# Mutating a minibinder against an HTH hxlR-type protein

The target is an HTH hxlR-type domain-containing protein from Mycobacteriaceae.

Target sequence: MFVAGRHVRSRPVRDVCALQAVLAIISNKWVPAVFEHLSGATELSYGDLYRRINGASRKMLSATLRNLVRDGLVQRSPRTGPPPQRVYYRLTNLGRSLVDSLDGLHAWADSHVHVIEAARQPRAD

Starting binder: SIPWRIYVTLLPLAIIAKPILLRQARDMQRRGIGDPAEVQAAIEEHQQDIRDLKRWLAEALRRQ

Modelled complex:
């Protein structure tokens, strides 16, 4: 084993662990709706998100947002000033890049499913 | 029709990811890792979430 002379990167990123961590984030059942709504707006108040995401309790939505903020995908911005004071949420640059990457996967699948189906045909080359 | 491209993209990925999380939670339960009541609640939540996500995906696809 020519550790120095074989395929470079002797210890690449642990792809399974990294991918699984990202999948765990997007596997929260409320994350798809949160990302959809925040992607369509510059920012939304907590109340706007709550009204738009049918079926989520306040506890569930708050926990989902807290985890997304912890992970750096969403930014929480309280507004100071006279009442009513609102808290606003938006995608961070990191959150936007994750959404864009997943959109790219979707677009690739849309563009290439016919090639995959054609490759499945039992045909001589 | 449904203008929800990101939602429709993410729901299948969430559905695919849930069995991985469910397997992890069941492994924790077998090994006695964590609070047993919390681990059992997580297992039940993952199972319910899979049902909900599949229903929501079916509904979203019907509206396209």
């Amino acid at each position: 084993m020519f550790v120095a002379g074989r395929h470079v990167r002797s210890r690449p990123v642990r792809d399974v662990c990294a991918l699984q961590a990202v999948l765990a984030i997007i596997s929260n059942k409320w994350v798809p709706a949160v990302f959809e709504h925040l992607s369509g707006a510059t920012e939304l108040s907590y109340g706007d998100l709550y009204r738009r995401i049918n079926g989520a309790s306040r506890k569930m939505l708050s926990a989902t947002l807290r985890n997304l903020v912890r992970d750096g995908l969403v930014q929480r911005s309280p507004r100071t000033g006279p009442p009513p004071q609102r808290v606003y949420y938006r995608l961070t640059n990191l959150g936007r890049s994750l959404v864009d990457s997943l959109d790219g996967l979707h677009a690739w699948a849309d563009s290439h499913v016919h090639v995959i189906e054609a490759a499945r045909q039992p045909r001589a080359d | 029709s449904i203008p929800w491209r990101i939602y429709v993209t993410l729901l299948p990925l969430a559905i695919i990811a849930k069995p991985i999380l469910l397997r992890q939670a069941r492994d924790m339960q077998r090994r006695g890792i964590g609070d047993p009541a919390e681990v059992q609640a997580a297992i039940e939540e993952h199972q319910q979430d899979i049902r909900d996500l599949k229903r929501w995906l079916a509904e979203a696809l019907r509206r396209q």

All structures and outcomes here come from computational predictions of the interface, and none is confirmed by experiment.

## Design 1: T9V

With T9V in the binder's first helix, predicted binding falls far below that of the starting design, our initial incumbent. The threonine lies against target L102 and H106 and hydrogen-bonds to the histidine. Valine has nearly the same shape but no hydroxyl, so losing that bond is the likely cause, although the mutant cannot be placed reliably enough to check.

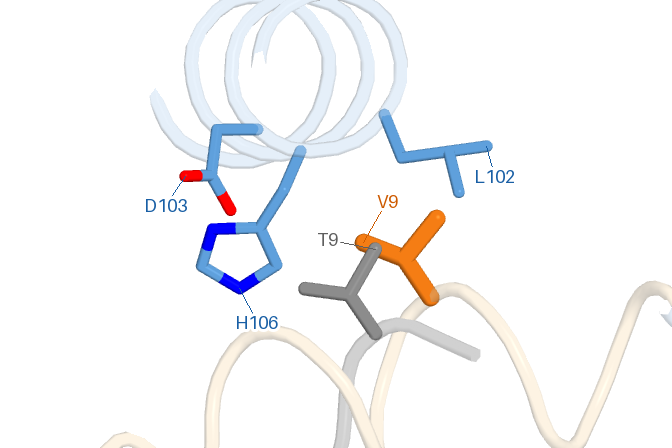
Binder T9V beside target L102, D103 and H106, with the old side chain in gray, the new one in orange and target residues in blue. The close-ups each come from a single predicted structure, whose polar contacts are dashed; some don't hold up in repeat predictions, and the text doesn't count them.

## Design 2: L10E

The next residue along takes L10E, which the calculation strongly disfavors. The leucine sits among target P32, F35 and L102, all nonpolar. Glutamate would have to shed water there without a compensating charge, which probably explains why no dependable binding mode emerges.

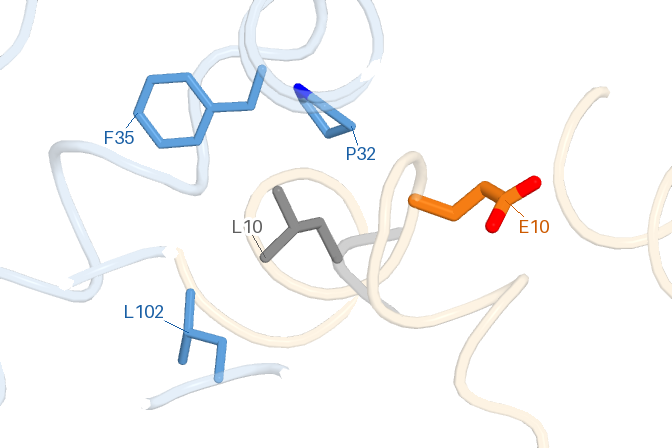
L10E superimposed on the earlier design's pose, with target P32, F35 and L102.

## Design 3: K18R

K18R, farther down the first helix, is expected to hurt badly. The lysine rests against target S27, whereas the arginine version has an uncertain placement. Since the charge is preserved, the broader guanidinium group may be the difficulty, but the contacts do not explain so large an effect.

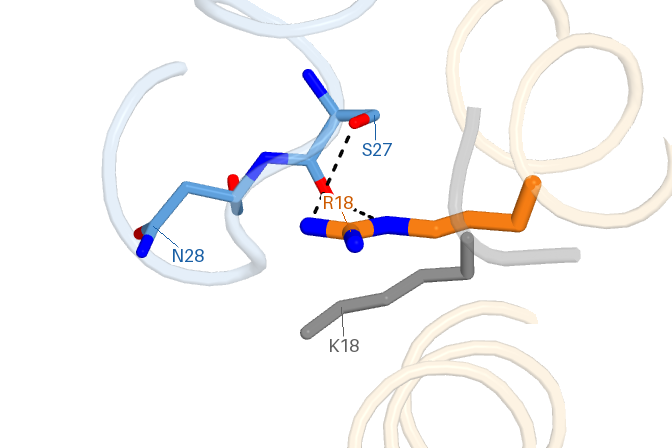
K18R near target S27 and N28.

## Design 4: Y7H

The modelled interface deteriorates sharply with Y7H. This first-helix tyrosine covers target P32, A33 and E36, and its backbone hydrogen-bonds to E36. The mutant complex is too uncertain to read, but a smaller, more polar ring would plausibly cover that surface less well.

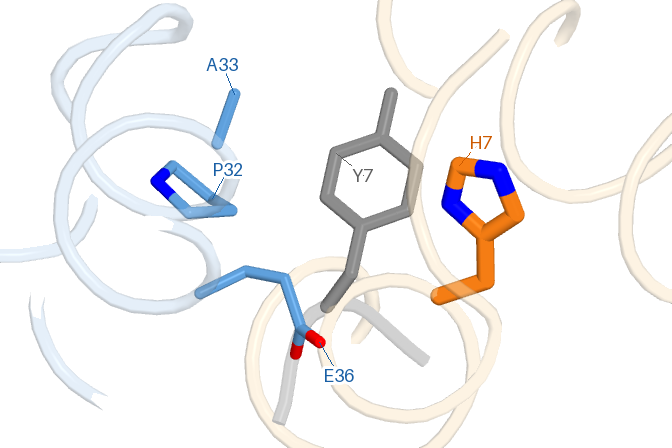
Y7H laid over the earlier design's pose, beside target P32, A33 and E36.

## Design 5: R5L

R5L, near the binder's N-terminus, greatly reduces predicted binding. The arginine lies along target D103, forming a salt bridge with its carboxylate and a hydrogen bond with its backbone. Leucine can supply neither, which may be why the prediction no longer settles on a credible arrangement.

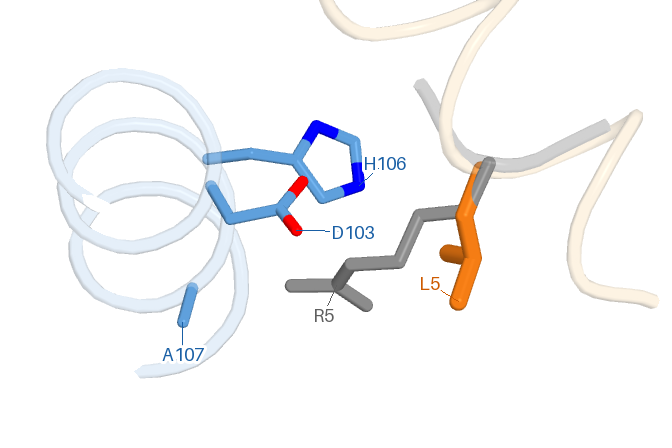
R5L overlaid on the earlier design's pose, with target D103, H106 and A107.

## Design 6: D52S

In the second helix, D52S is heavily disfavored. The aspartate forms a salt bridge with K29 on a target loop, and with serine the binder's position becomes doubtful. A short neutral side chain presumably cannot stand in for that charge pair.

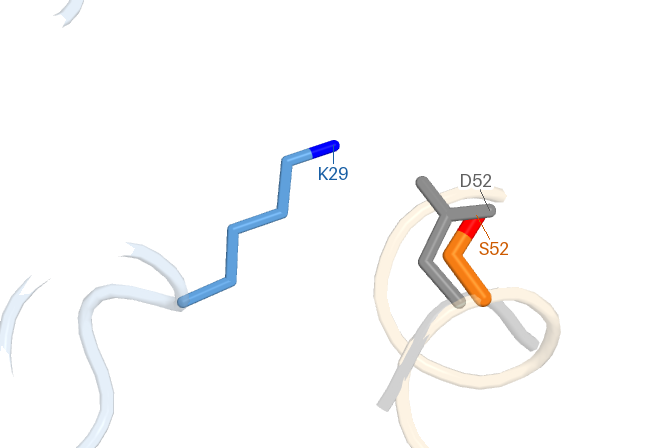
D52S superimposed on the earlier design's pose, opposite target K29.

## Design 7: Q24Y

Predicted binding drops steeply with Q24Y, late in the first helix. The glutamine only grazes target Q20, and the tyrosine variant yields no trustworthy complex. A bulky ring may be hard to accommodate, though such a faint original contact offers little explanation.

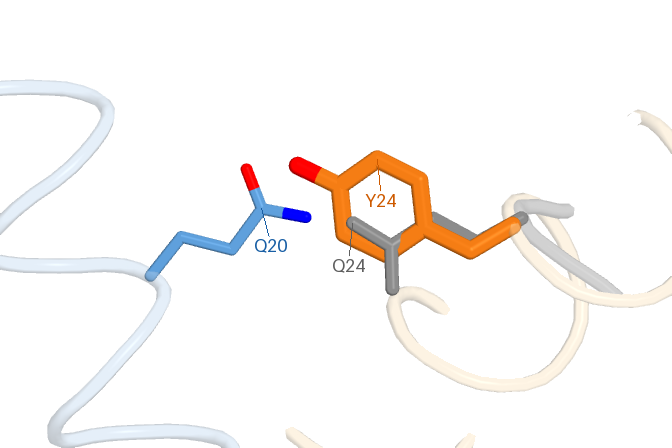
Q24Y laid over the earlier design's pose, with target Q20.

## Design 8: I2R

I2R, at the start of the first helix, improves predicted binding and gives a new incumbent. Neither side chain makes a persistent contact with the target, so no direct interaction accounts for the gain. One possibility is that arginine suits an exposed position better and adds some long-range attraction to acidic target residues.

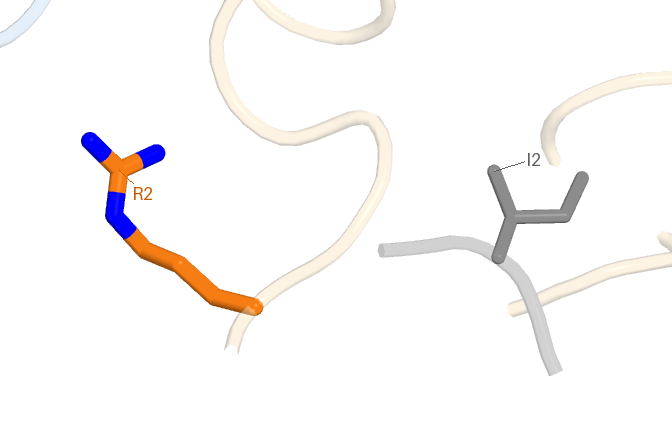
I2R with the old binder laid onto the new pose and no target residue near enough to draw.

## Design 9: T9V with I2R in place

Added to I2R, T9V again causes a large loss of predicted binding. The incumbent's threonine still touches target L102 and hydrogen-bonds to H106, while the valine variant has no well-defined placement. The added arginine apparently cannot make up for the missing hydroxyl.

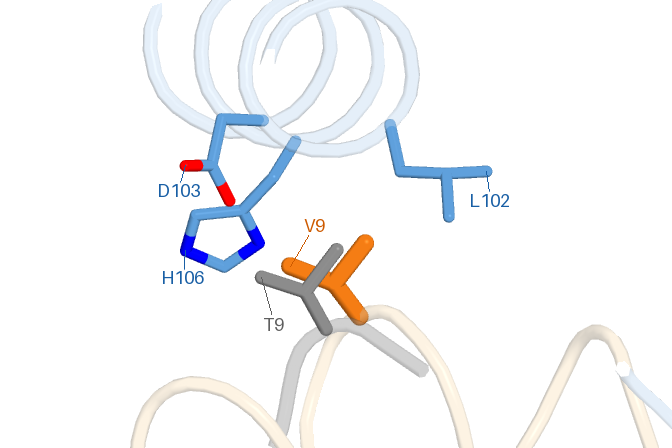
T9V with target L102, D103 and H106.

## Design 10: A14G

A14G, midway along the first helix, makes the modelled interface much worse. Alanine sits against target S27, which glycine hardly reaches. Farther away, binder W4 leaves target E36 and H37, and binder I6 loses its backbone hydrogen bond to E36, although binder P3 now meets that glutamate. Removing the methyl group may loosen both the local fit and the helix, since glycine makes the backbone more flexible.

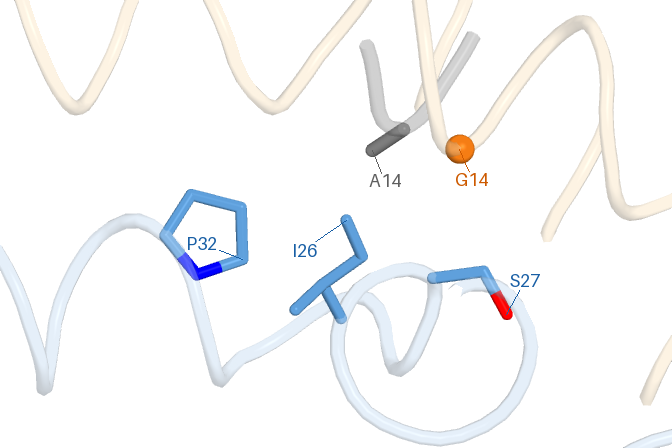
A14G among target I26, S27 and P32.

## Design 11: Q24H

The calculation disfavors Q24H. Glutamine's glancing contact with target Q20 disappears, and histidine finds no lasting partner. Both ring-bearing replacements at this position lose ground, suggesting that a flexible polar side chain fits better, though the contact evidence is thin.

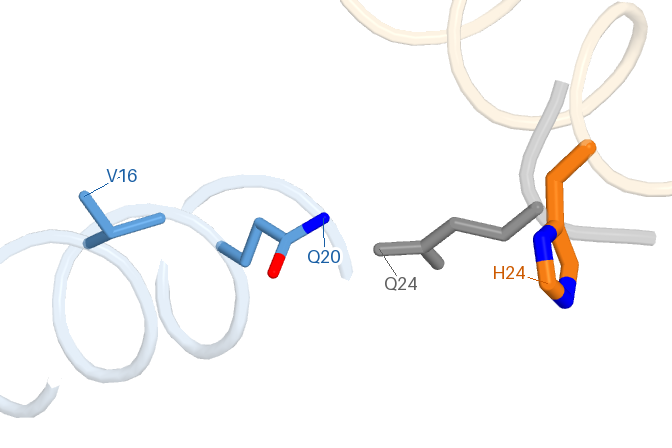
Q24H near target V16 and Q20.

## Design 12: P19K

The modelled interface improves with P19K, and the incumbent becomes I2R+P19K. Neither proline nor lysine consistently touches the target. Elsewhere, binder V8 gains a contact with target H106, and binder A17 takes over from A14 against target S27. Proline lacks the amide hydrogen needed for regular helical bonding, so replacing it may let the first helix seat itself differently.

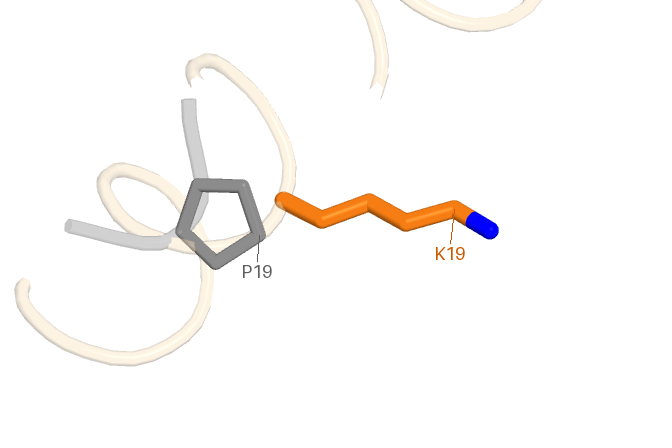
P19K, with no target residue close enough to show.

## Design 13: T9V with I2R+P19K in place

On this incumbent T9V reduces predicted binding, though less severely than before. This time the complex is interpretable: valine keeps the contacts with target L102 and H106 but lacks the hydrogen bond. Binder W4, R5 and I6 also lose packing against target E36, D103 and F35, respectively, while binder P3 picks up E36. With the local packing retained, the hydroxyl looks like the feature that sets threonine apart.

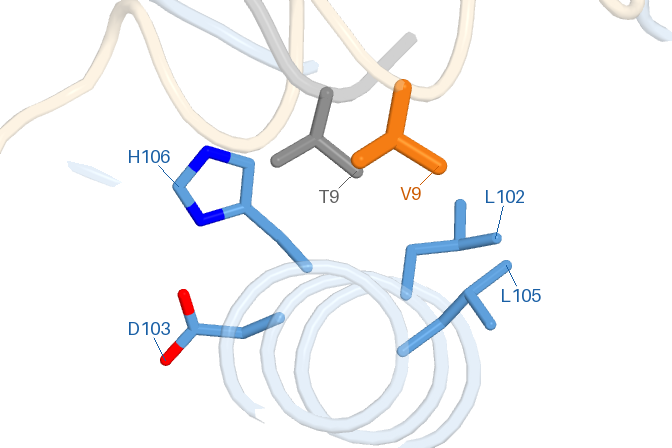
T9V surrounded by target L102, D103, L105 and H106.

## Design 14: Y7N

Y7N is expected to hurt a great deal. Asparagine still touches target P32 and E36 and makes a backbone-to-backbone hydrogen bond with P32, but the A33 contact and the bond to E36 are gone. The binder shifts: its I6 moves from target F35 to P32 and A33, its W4 leaves E36, and its R5 stops packing against D103 and bonds through its backbone to target H37. Together with Y7H, this suggests that the large tyrosine ring helps hold the helix in position.

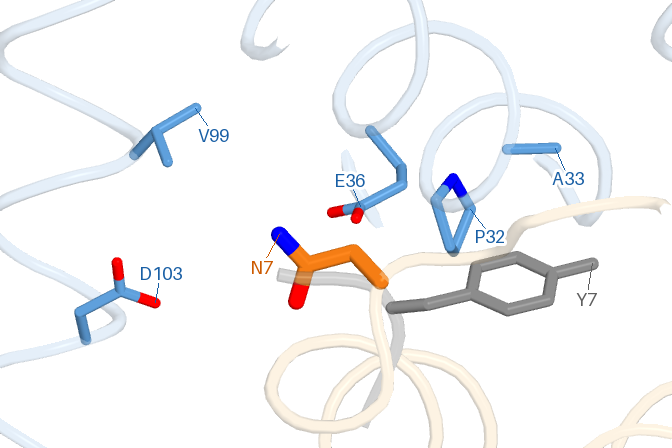
Y7N with target P32, A33, E36, V99 and D103.

## Design 15: D52F

Predicted binding is far weaker with D52F. The mutation removes the carboxylate that pairs with target K29, and the resulting complex cannot be modelled with any certainty. Small polar serine and large nonpolar phenylalanine fare similarly, which points to the negative charge as the important property.

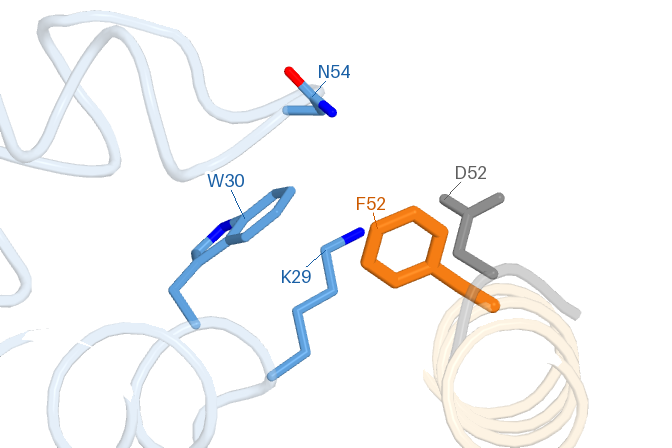
D52F near target K29, W30 and N54.

## Design 16: P12I

P12I, within the first helix, is favored by the calculation, making I2R+P12I+P19K the incumbent. Position 12 has no stable target contact before or after. However, binder R2 now forms salt bridges with target D100 and D103, and the backbone of binder R5 hydrogen-bonds to target H106. In exchange, binder W4 and R5 lose packing against target E36 and D103, respectively, and binder I6 loses its backbone bond to E36. As with P19K, removing a proline probably acts through helix geometry, here bringing the arginine introduced earlier within reach of the two aspartates.

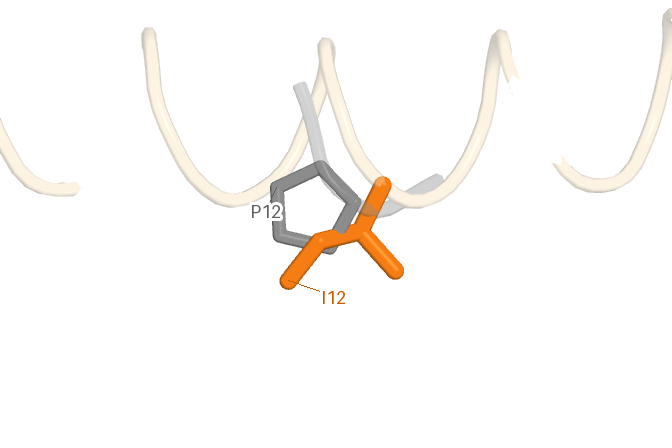
P12I, with no target residue within drawing distance.

## Design 17: A14G with I2R+P12I+P19K in place

This time A14G leaves predicted binding essentially unchanged, and the incumbent keeps its alanine. That residue now only brushes target I26 and P32, and glycine retains a faint contact with I26. The earlier penalty arose when alanine sat against target S27, so the cost of this mutation seems to depend on how the helix is seated. A helix without its two internal prolines may also tolerate glycine better.

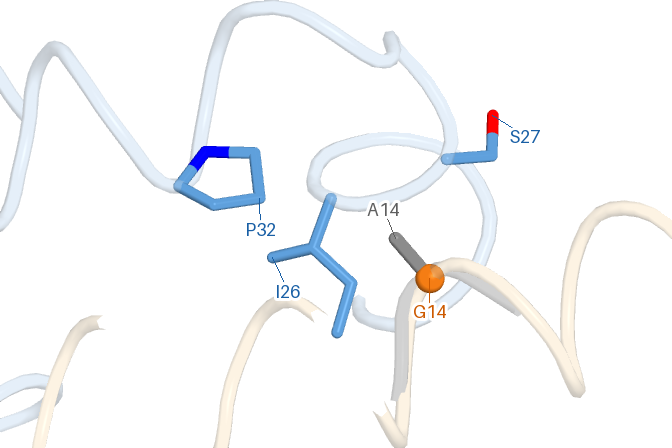
A14G beside target I26, S27 and P32.

## Design 18: L53W

L53W, in the second helix, is expected to make little difference and is not carried forward. Leucine contacts target K29, whereas tryptophan also reaches S27 and N28 and hydrogen-bonds to the K29 backbone. Binder K18 gains a bond to the target S27 backbone, and binder D52 packs more closely against K29. However, binder A17 leaves S27 and binder D49 loses its salt bridge with K29, so the gains and losses plausibly cancel.

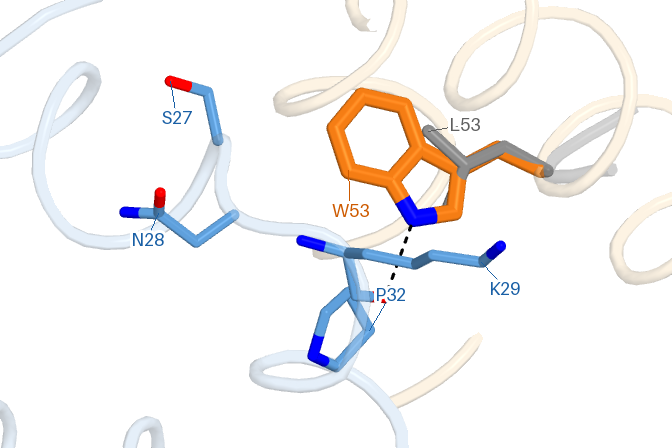
L53W with target S27, N28, K29 and P32.

## The final design: I2R+P12I+P19K

The best design overall carries I2R+P12I+P19K. Its predicted binding is greatly improved over the start, and its interface is modelled with confidence.

Final sequence: SRPWRIYVTLLILAIIAKKILLRQARDMQRRGIGDPAEVQAAIEEHQQDIRDLKRWLAEALRRQ

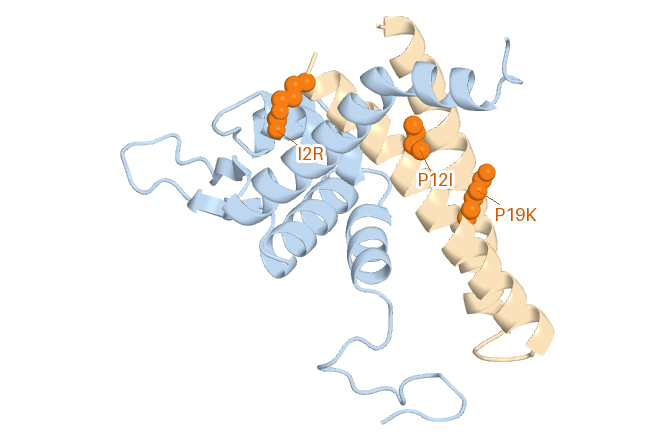
The whole final complex, with the target in pale blue, the binder in pale orange and the side chains that differ from the start as orange spheres.

## What this target wants from a binder

The predictions favor a helix with a largely hydrophobic face. Binder I6, L10, L11 and L13 together cover target I26, P32, F35, V99 and L102, and a charge in the middle of this patch, as in L10E, is strongly disfavored. Position 7 does best with tyrosine's large ring across target P32, A33 and E36. Position 9 prefers threonine to valine in every background tried, apparently for its hydrogen bond to target H106, which binder V8 also touches.

Around that face, the models favor complementary charges. Binder R2 pairs with target D100 and D103, binder R5 with D103, and binder R63 with target E36. On the second helix, D49 and D52 form salt bridges with target K29, while binder L53 and W56 flank that lysine and W56 also meets target W30. Of the starting charge pairs, those made by binder R5 and D52 are probed by mutation, and neutralizing either is expected to be very costly.

Finally, the calculations favor replacing the prolines at binder positions 12 and 19, even though neither position steadily touches the target. They argue against arginine at 18 and tyrosine or histidine at 24. Glycine at 14 is neutral at best, and tryptophan at 53 adds contacts without improving predicted binding.